The surface this binder covers is a largely hydrophobic helical stretch, together with a neighbouring strand and loops, on an IS5 family transposase from Alphaproteobacteria. The binder is a 66-residue miniprotein with three helices.

Target sequence, possibly a single domain: MLGSSWSWSKDGVWDRLFVAMADDPDSEYIMIDSTIVRAHQHAAGKKRGSEARAIGRSRGGLTTKIHAVVDALGNPLRFILSPGQASDYTQAEALITDLPAESVLGDKGYDSKAFRDAIALQDAVAVIPPRKTSPQVACDFALYCERNLVERFFPKIKHFRRIATRYEQTPRAFMSMLALVSAFIWIK

Starting binder: MSEKEKKLYKLLLKKLEEAKGKSIIEILDIAEEQGREAYEQGLMSKKRKNGYINMVRSQIKYVKKQ

Here is the predicted structure of the unmutated complex.
């Protein structure tokens, strides 16, 4: 790891090295899903329900949506936050950007032309059931059944009370909490 | 909870205490240190440690773009 002619403190060197290290051959497929957590009134601060804070205001109260992508073993690779009412697919392309995979698995809530096109542009295969109202495309349902790993991810992190109810006023602080807790998932 | 999970939970509690009052980037640096310490204590394989640290660095990149 000797980019000494470049200085390791230069921004581009670390970013390129990080991406290369993330190119893990065990990541043959990745899975995306999302979950909603309640946000405490303290988290809303003065700018309640704002997009910048990733807090939505609805009839059921204040919520944040955690979008996650996990590898084939159920380990988290990336988190993105949004207001709770944001649709699942709005963050889906950003979730998989620069993550190498042969297949991208998601439930039918991710069935959108735009997202299927984004997956194809990354040279990956979408494993997403079509909605009843959508064109019927083939879906590898045997591989799709592997999706249960992401379903088991969210209950594991929600075991931590500060994840299950968001108290942090900024999305960055909440994401930092997610990062610390994720070591518990990566343990083997 | 397995013995490895109990040890990692103790490490997590220590890191949460260290994170009090720190900036977001400092907390993410603490998370990266957590990964290395877990590996050194035999709680993660080298591959698992590398995967975790890659995830933390991805979050740092995301935070810096905000």
């Amino acid at each position: 790891m000797l980019g000494s002619s470049w200085s390791w403190s230069k921004d581009g060197v670390w970013d390129r090295l990080f991406v290369a290290m993330a190119d893990d051959p065990d990541s043959e497929y990745i899975m995306i899903d999302s979950t909603i957590v309640r946000a405490h009134q303290h988290a809303a601060g003065k700018k309640r329900g704002s997009e910048a804070r990733a807090i939505g205001r609805s009839r059921g109260g204040l919520t944040t949506k955690i979008h996650a992508v996990v590898d084939a073993l159920g380990n988290p690779l990336r988190f993105i936050l949004s207001p709770g009412q944001a649709s699942d697919y709005t963050q889906a392309e950003a979730l998989i950007t620069d993550l190498p995979a042969e297949s991208v698995l998601g439930d039918k809530g991710y069935d959108s032309k735009a997202f299927r096109d984004a997956i194809a542009l990354q040279d990956a295969v979408a494993v997403i059931p079509p909605r009843k109202t959508s064109p019927q495309v083939a879906c590898d349902f045997a591989l799709y059944c592997e999706r249960n790993l992401v379903e088991r991810f969210f209950p594991k992190i929600k075991h931590f009370r500060r994840i299950a109810t968001r108290y942090e006023q900024t999305p960055r602080a909440f994401m930092s909490m997610l990062a610390l807790v994720s070591a518990f998932i990566w343990i083997k | 909870m397995s013995e490895k999970e109990k040890k990692l939970y103790k490490l997590l509690l220590k890191k949460l205490e260290e994170a009090k009052g720190k900036s977001i980037i400092e907390i993410l640096d603490i998370a990266e240190e957590q990964g290395r310490e877990a590996y050194e204590q035999g709680l993660m394989s080298k591959k698992r440690k590398n995967g975790y640290i890659n995830m933390v660095r991805s979050q740092i990149k995301y935070v810096k773009k905000q």

Every structure and outcome here is a computer prediction of the interface, not a laboratory measurement. Each mutant is built from, and compared with, the working design, meaning the best binder so far.

Problem: What does L28R do in the binder's second helix?

Solution: The predicted effect is negative. L28 only grazes target A179, yet with arginine the binder has no reliable placement. A long, charged side chain probably fits poorly beside this nonpolar spot, so leucine stays.

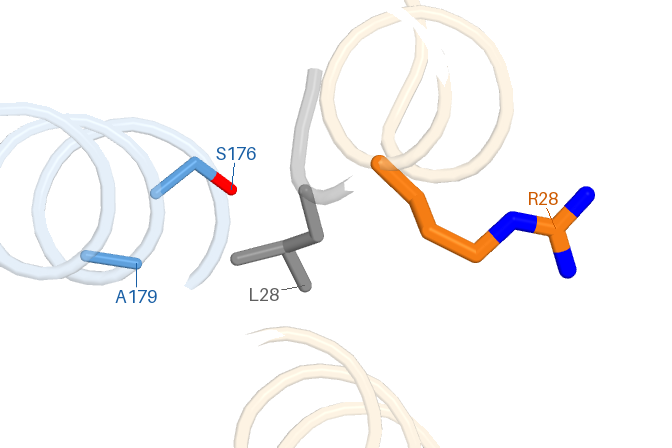
L28R near target S176 and A179, with the old side chain gray, the new one orange and target residues blue. In every panel, a dashed line is a polar contact in that particular model; a bond that most other predictions lack is treated as absent in the text.

Problem: How does R48K, in the third helix, fare?

Solution: The predicted effect is neutral. Like arginine, lysine lies against target W186 and K188, and it adds a hydrogen bond to the K188 backbone. These long, positive side chains seem interchangeable here, and the working design is unchanged.

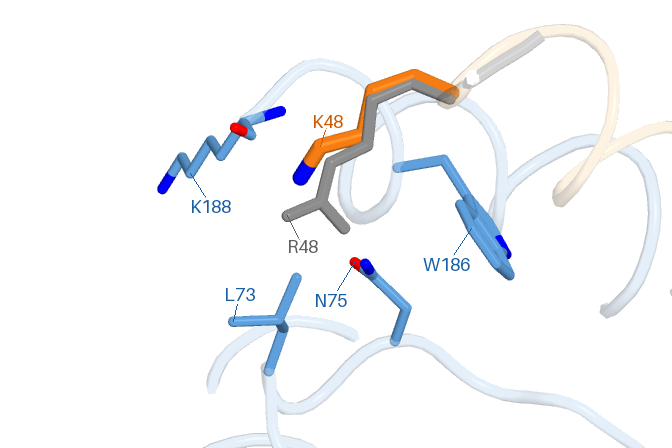
R48K with target N75, W186 and K188.

Problem: What follows from M55K, also in the third helix?

Solution: The modelled interface deteriorates sharply. Methionine rests on L77 of the target's strand, whereas the lysine mutant finds no dependable pose. Burying a charge against leucine is the likely cost, and methionine is kept.

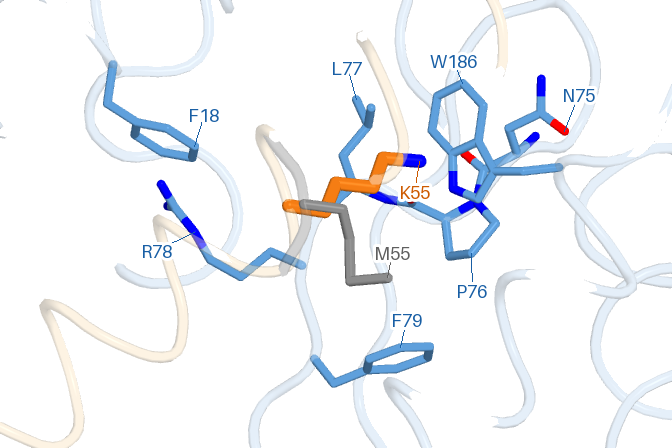
M55K overlaid on the earlier design's pose, near target L77, R78, F79 and W186.

Problem: What about K61R, toward the end of that helix?

Solution: Affinity is expected to stay about the same. Lysine only brushes target D15, and arginine makes no lasting contact, suggesting a peripheral position. The mutation is not adopted.

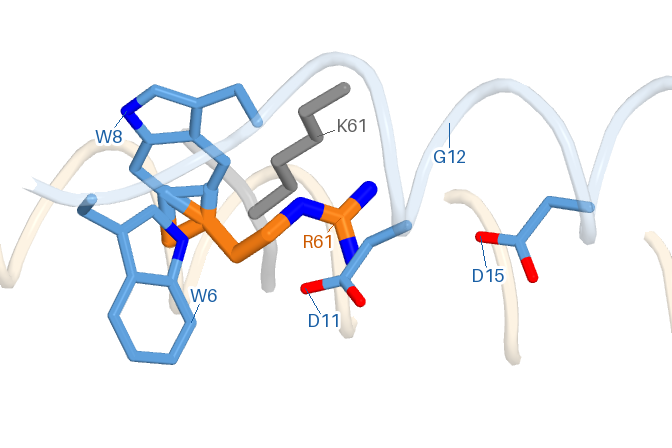
K61R with target W8, D11 and D15.

Problem: How does the binder respond to E5L+R48E+G51W?

Solution: The predicted effect is strongly negative, with no trustworthy pose. Previously, binder E5 met target F184, R48 lay on target W186 and K188, and G51 skimmed that same tryptophan. Charge reversal at 48 or crowding at 51 could be responsible, but the mutations cannot be separated, and all are dropped.

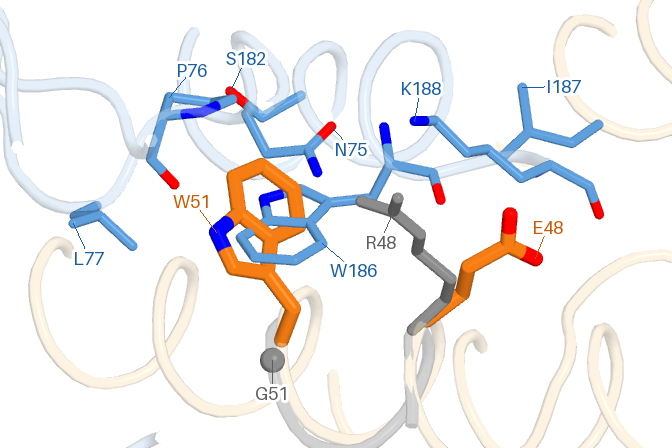
R48E and G51W overlaid on the earlier design's pose, near target L77, W186 and K188.

Problem: What happens with I24S in the second helix?

Solution: The modelled interface improves. Serine keeps isoleucine's contact with target R172, and its backbone now hydrogen-bonds to target S176. Elsewhere, binder R48 gains a hydrogen bond to target N75, binder Y52 bonds to the target's L180 backbone, and binder M55 reaches target A179. The smaller side chain may let the helices settle closer. This becomes the working design.

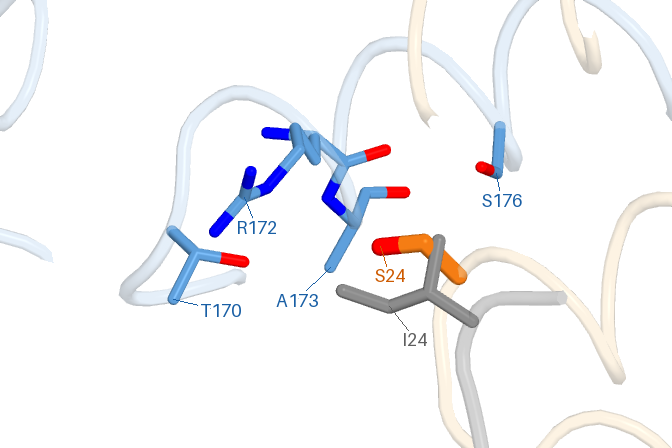
I24S with target R172, A173 and S176.

Problem: What does L8F do in the first helix?

Solution: It is expected to reduce affinity greatly. Leucine nestles against target F184 and I187, while the phenylalanine mutant cannot be placed with confidence. Both side chains are hydrophobic, and the contacts do not explain the loss. The working design keeps leucine.

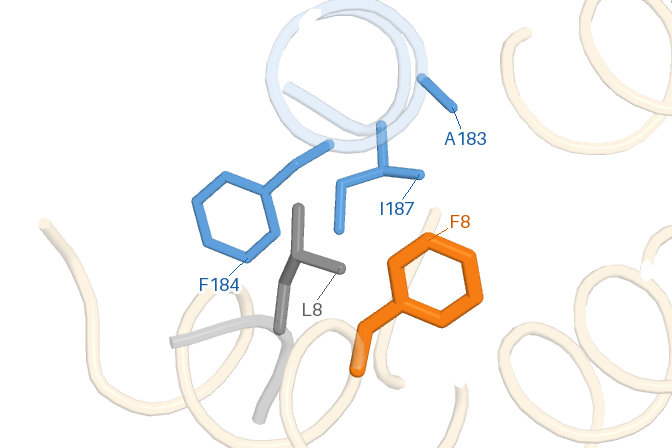
L8F with target A183, F184 and I187.

Problem: And L8H, at the same position?

Solution: Again the predicted effect is strongly negative, and no reliable pose emerges. Histidine's polar ring is plausibly a poor substitute for leucine against target F184 and I187, though polarity could not account for the phenylalanine result. It is discarded.

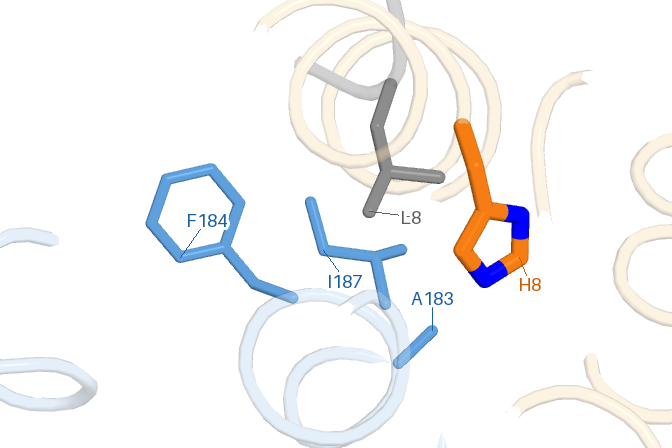
L8H overlaid on the earlier design's pose, near target A183, F184 and I187.

Problem: How does Y52L, in the middle of the third helix, fare?

Solution: The modelled interface deteriorates badly. Tyrosine hydrogen-bonds to the backbone of target A179 and L180 while covering S182, A183 and W186. Leucine touches target A183, W186 and I187 but has no hydroxyl to make those bonds. Binder E5, Y9 and L12 also lose contacts, suggesting that tyrosine helps position the whole binder. It stays.

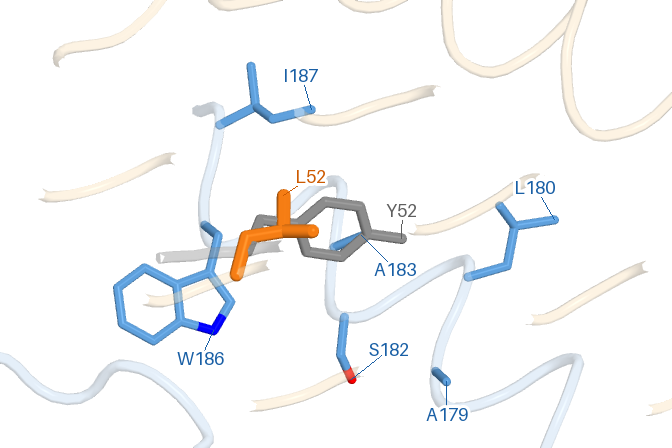
Y52L with target A179, L180, S182, A183 and W186.

Problem: What is the effect of E5I, early in the first helix?

Solution: Affinity is expected to fall. Glutamate leans on target F184 and forms a salt bridge with target K188; isoleucine loses the bridge and scarcely reaches the ring. Binder K47 gains a salt bridge with target D24, but binder Y9, L12 and M55 each lose packing. Charge seems more useful than hydrophobicity at this edge, so glutamate remains.

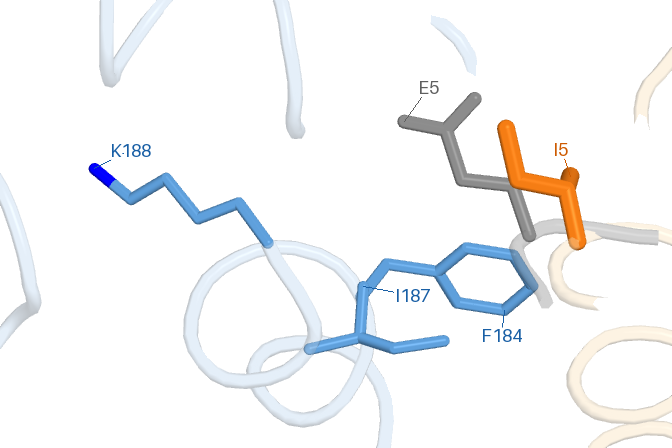
E5I with target F184, I187 and K188.

Problem: What comes of Q34E+R48H+Q59E?

Solution: The predicted effect is severely negative, leaving no credible pose. Binder Q34 and Q59 had hydrogen-bonded to the backbone of target L180 and F79, and binder R48 to target N75 and the W186 backbone. Glutamate cannot donate hydrogen bonds as glutamine does, and histidine lacks arginine's reach. Any of these could matter, and none is kept.

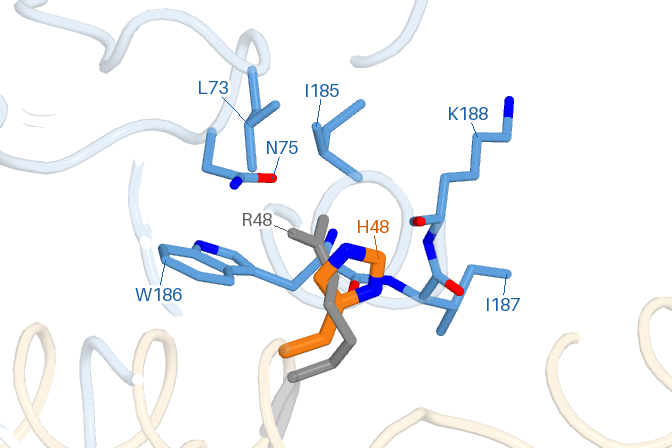
R48H overlaid on the earlier design's pose, near target N75, W186 and K188.

Problem: How does E5A+L12E+Q59N compare?

Solution: The modelled interface deteriorates drastically, and the binder's position becomes uncertain. Alanine cannot form the salt bridge to target K188, and asparagine may be too short to reach the target's F79 backbone. L12E puts a charge where leucine met target F160, L180 and V181, making it a plausible but unproven culprit. The working design stands.

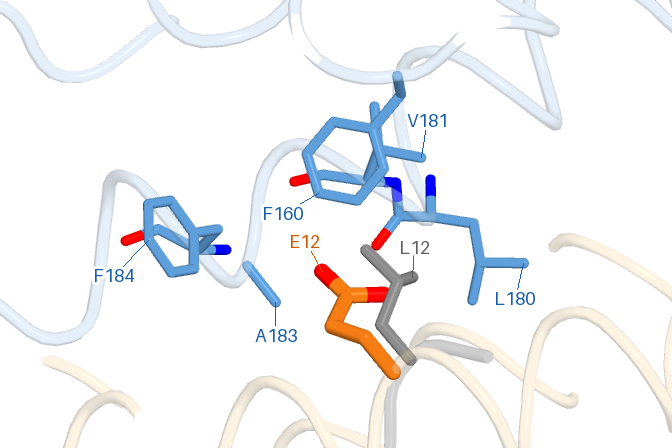
L12E with target F160, L180, V181 and F184.

Problem: What does R48K+V63I+Q66M do along the third helix and tail?

Solution: This mutant is expected to enhance affinity. Glutamine 66 hardly met target R172, whereas methionine lies across target P171, R172 and M175 and bonds to R172 through its backbone. Isoleucine 63 keeps valine's contact with that arginine. Lysine 48 touches target K188 and bonds to its backbone but gives up N75 and W186, and binder M55 also leaves target W186. R48K alone was neutral earlier, so new packing at the tail is a likely, though not isolated, source of the gain. All three mutations enter the working design.

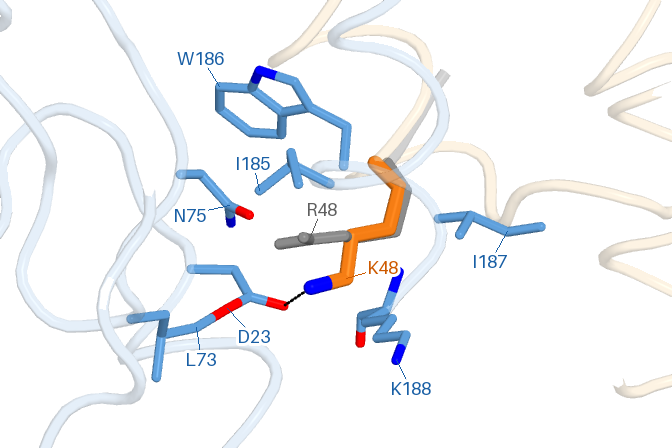
R48K with target N75, W186 and K188.

Problem: What happens with Y9F+G51A+M55V?

Solution: The predicted effect is very negative, despite some added contacts. Phenylalanine 9 keeps target F160 and adds F184, alanine 51 presses on target W186, and valine 55 keeps target L77 while trading A179 for W186. However, binder L16 leaves target M177, and binder Y52 loses target S182 and its bond to the L180 backbone. The new packing may shift the binder, though no single mutation can be blamed. The set is rejected.

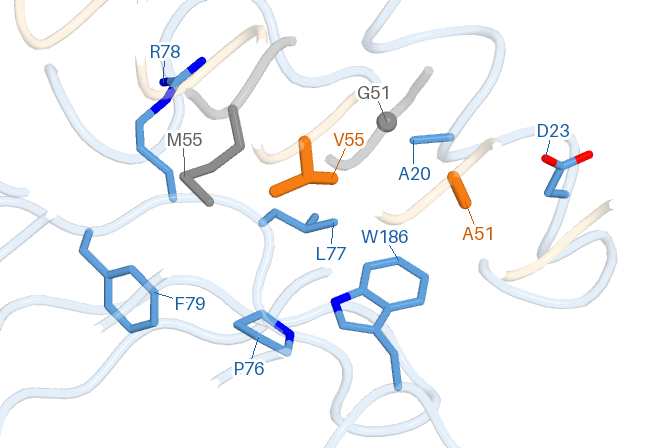
M55V and G51A with target L77, F79 and W186.

Problem: How does K48Y+Q59M+I63A fare?

Solution: Affinity is expected to drop steeply, with no settled pose. The mutations remove the lysine bonded to the target's K188 backbone, the glutamine bonded to its F79 backbone, and much of the side chain resting on its R172. Their separate effects are unknown, and none is carried forward.

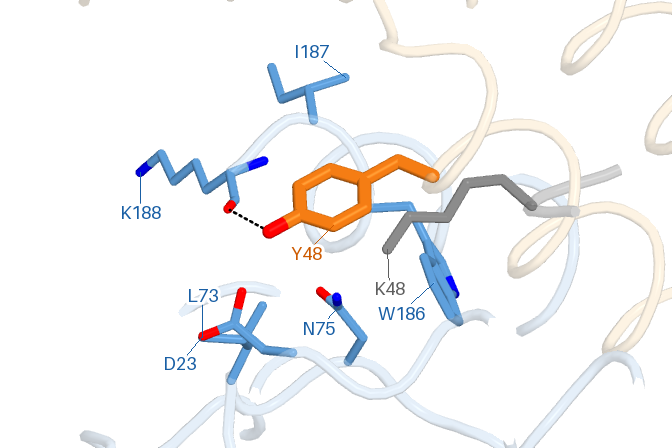
K48Y overlaid on the earlier design's pose, near target N75, W186 and K188.

Problem: What does L8F do in the current working design?

Solution: The modelled interface improves greatly. Phenylalanine covers target A183, F184 and I187, just as leucine does. Binder Y9 now touches and hydrogen-bonds to target H159, and binder L13 reaches target F160, while binder K48 stops packing against target K188 and binder Y52 loses its bond to the target's L180 backbone. The ring may reseat the first helix. The same mutation did badly before R48K+V63I+Q66M was present, so its value appears to depend on the background, for reasons the contacts leave open. It is kept.

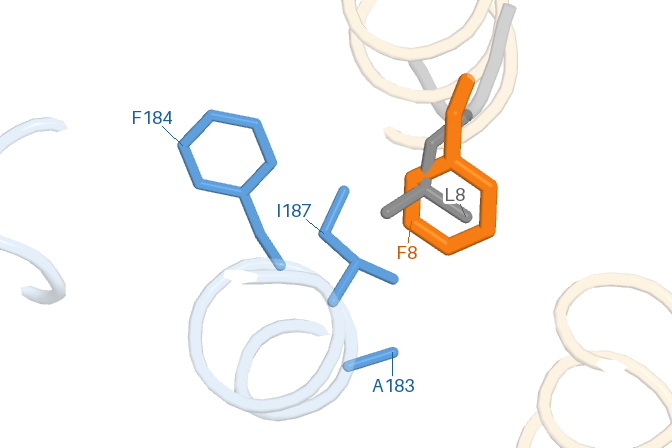
L8F with target A183, F184 and I187.

The best design overall is L8F+I24S+R48K+V63I+Q66M, with a confidently modelled interface that is predicted to be far better than the starting one.

Final binder: MSEKEKKFYKLLLKKLEEAKGKSSIEILDIAEEQGREAYEQGLMSKKKKNGYINMVRSQIKYIKKM

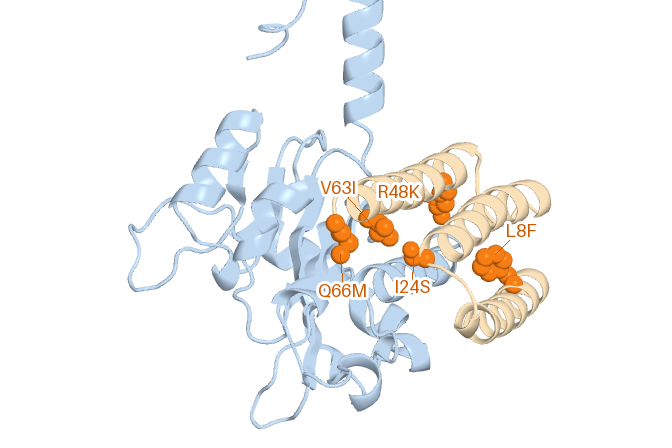
The final complex, with the target pale blue, the binder pale orange and side chains that differ from the start as orange spheres.

For this target, the predictions favor hydrophobic side chains at binder positions 8, 12, 13 and 16, covering target F160, M177, L180, V181, F184 and I187, and methionine at 55 against target L77. Phenylalanine at 8 is favored only in the later background. Around target R172, they favor a small serine at 24 and, as part of a combined change, isoleucine at 63 and methionine at 66.

They also favor side chains that hydrogen-bond to the target's backbone: above all tyrosine at 52, which reaches A179, and, on less direct evidence, glutamines at 34 and 59 and lysine or arginine at 48. Glutamate is preferred to isoleucine at 5. The changes to avoid are a positive charge at 28 or 55, histidine at 8, and leucine in place of the tyrosine at 52.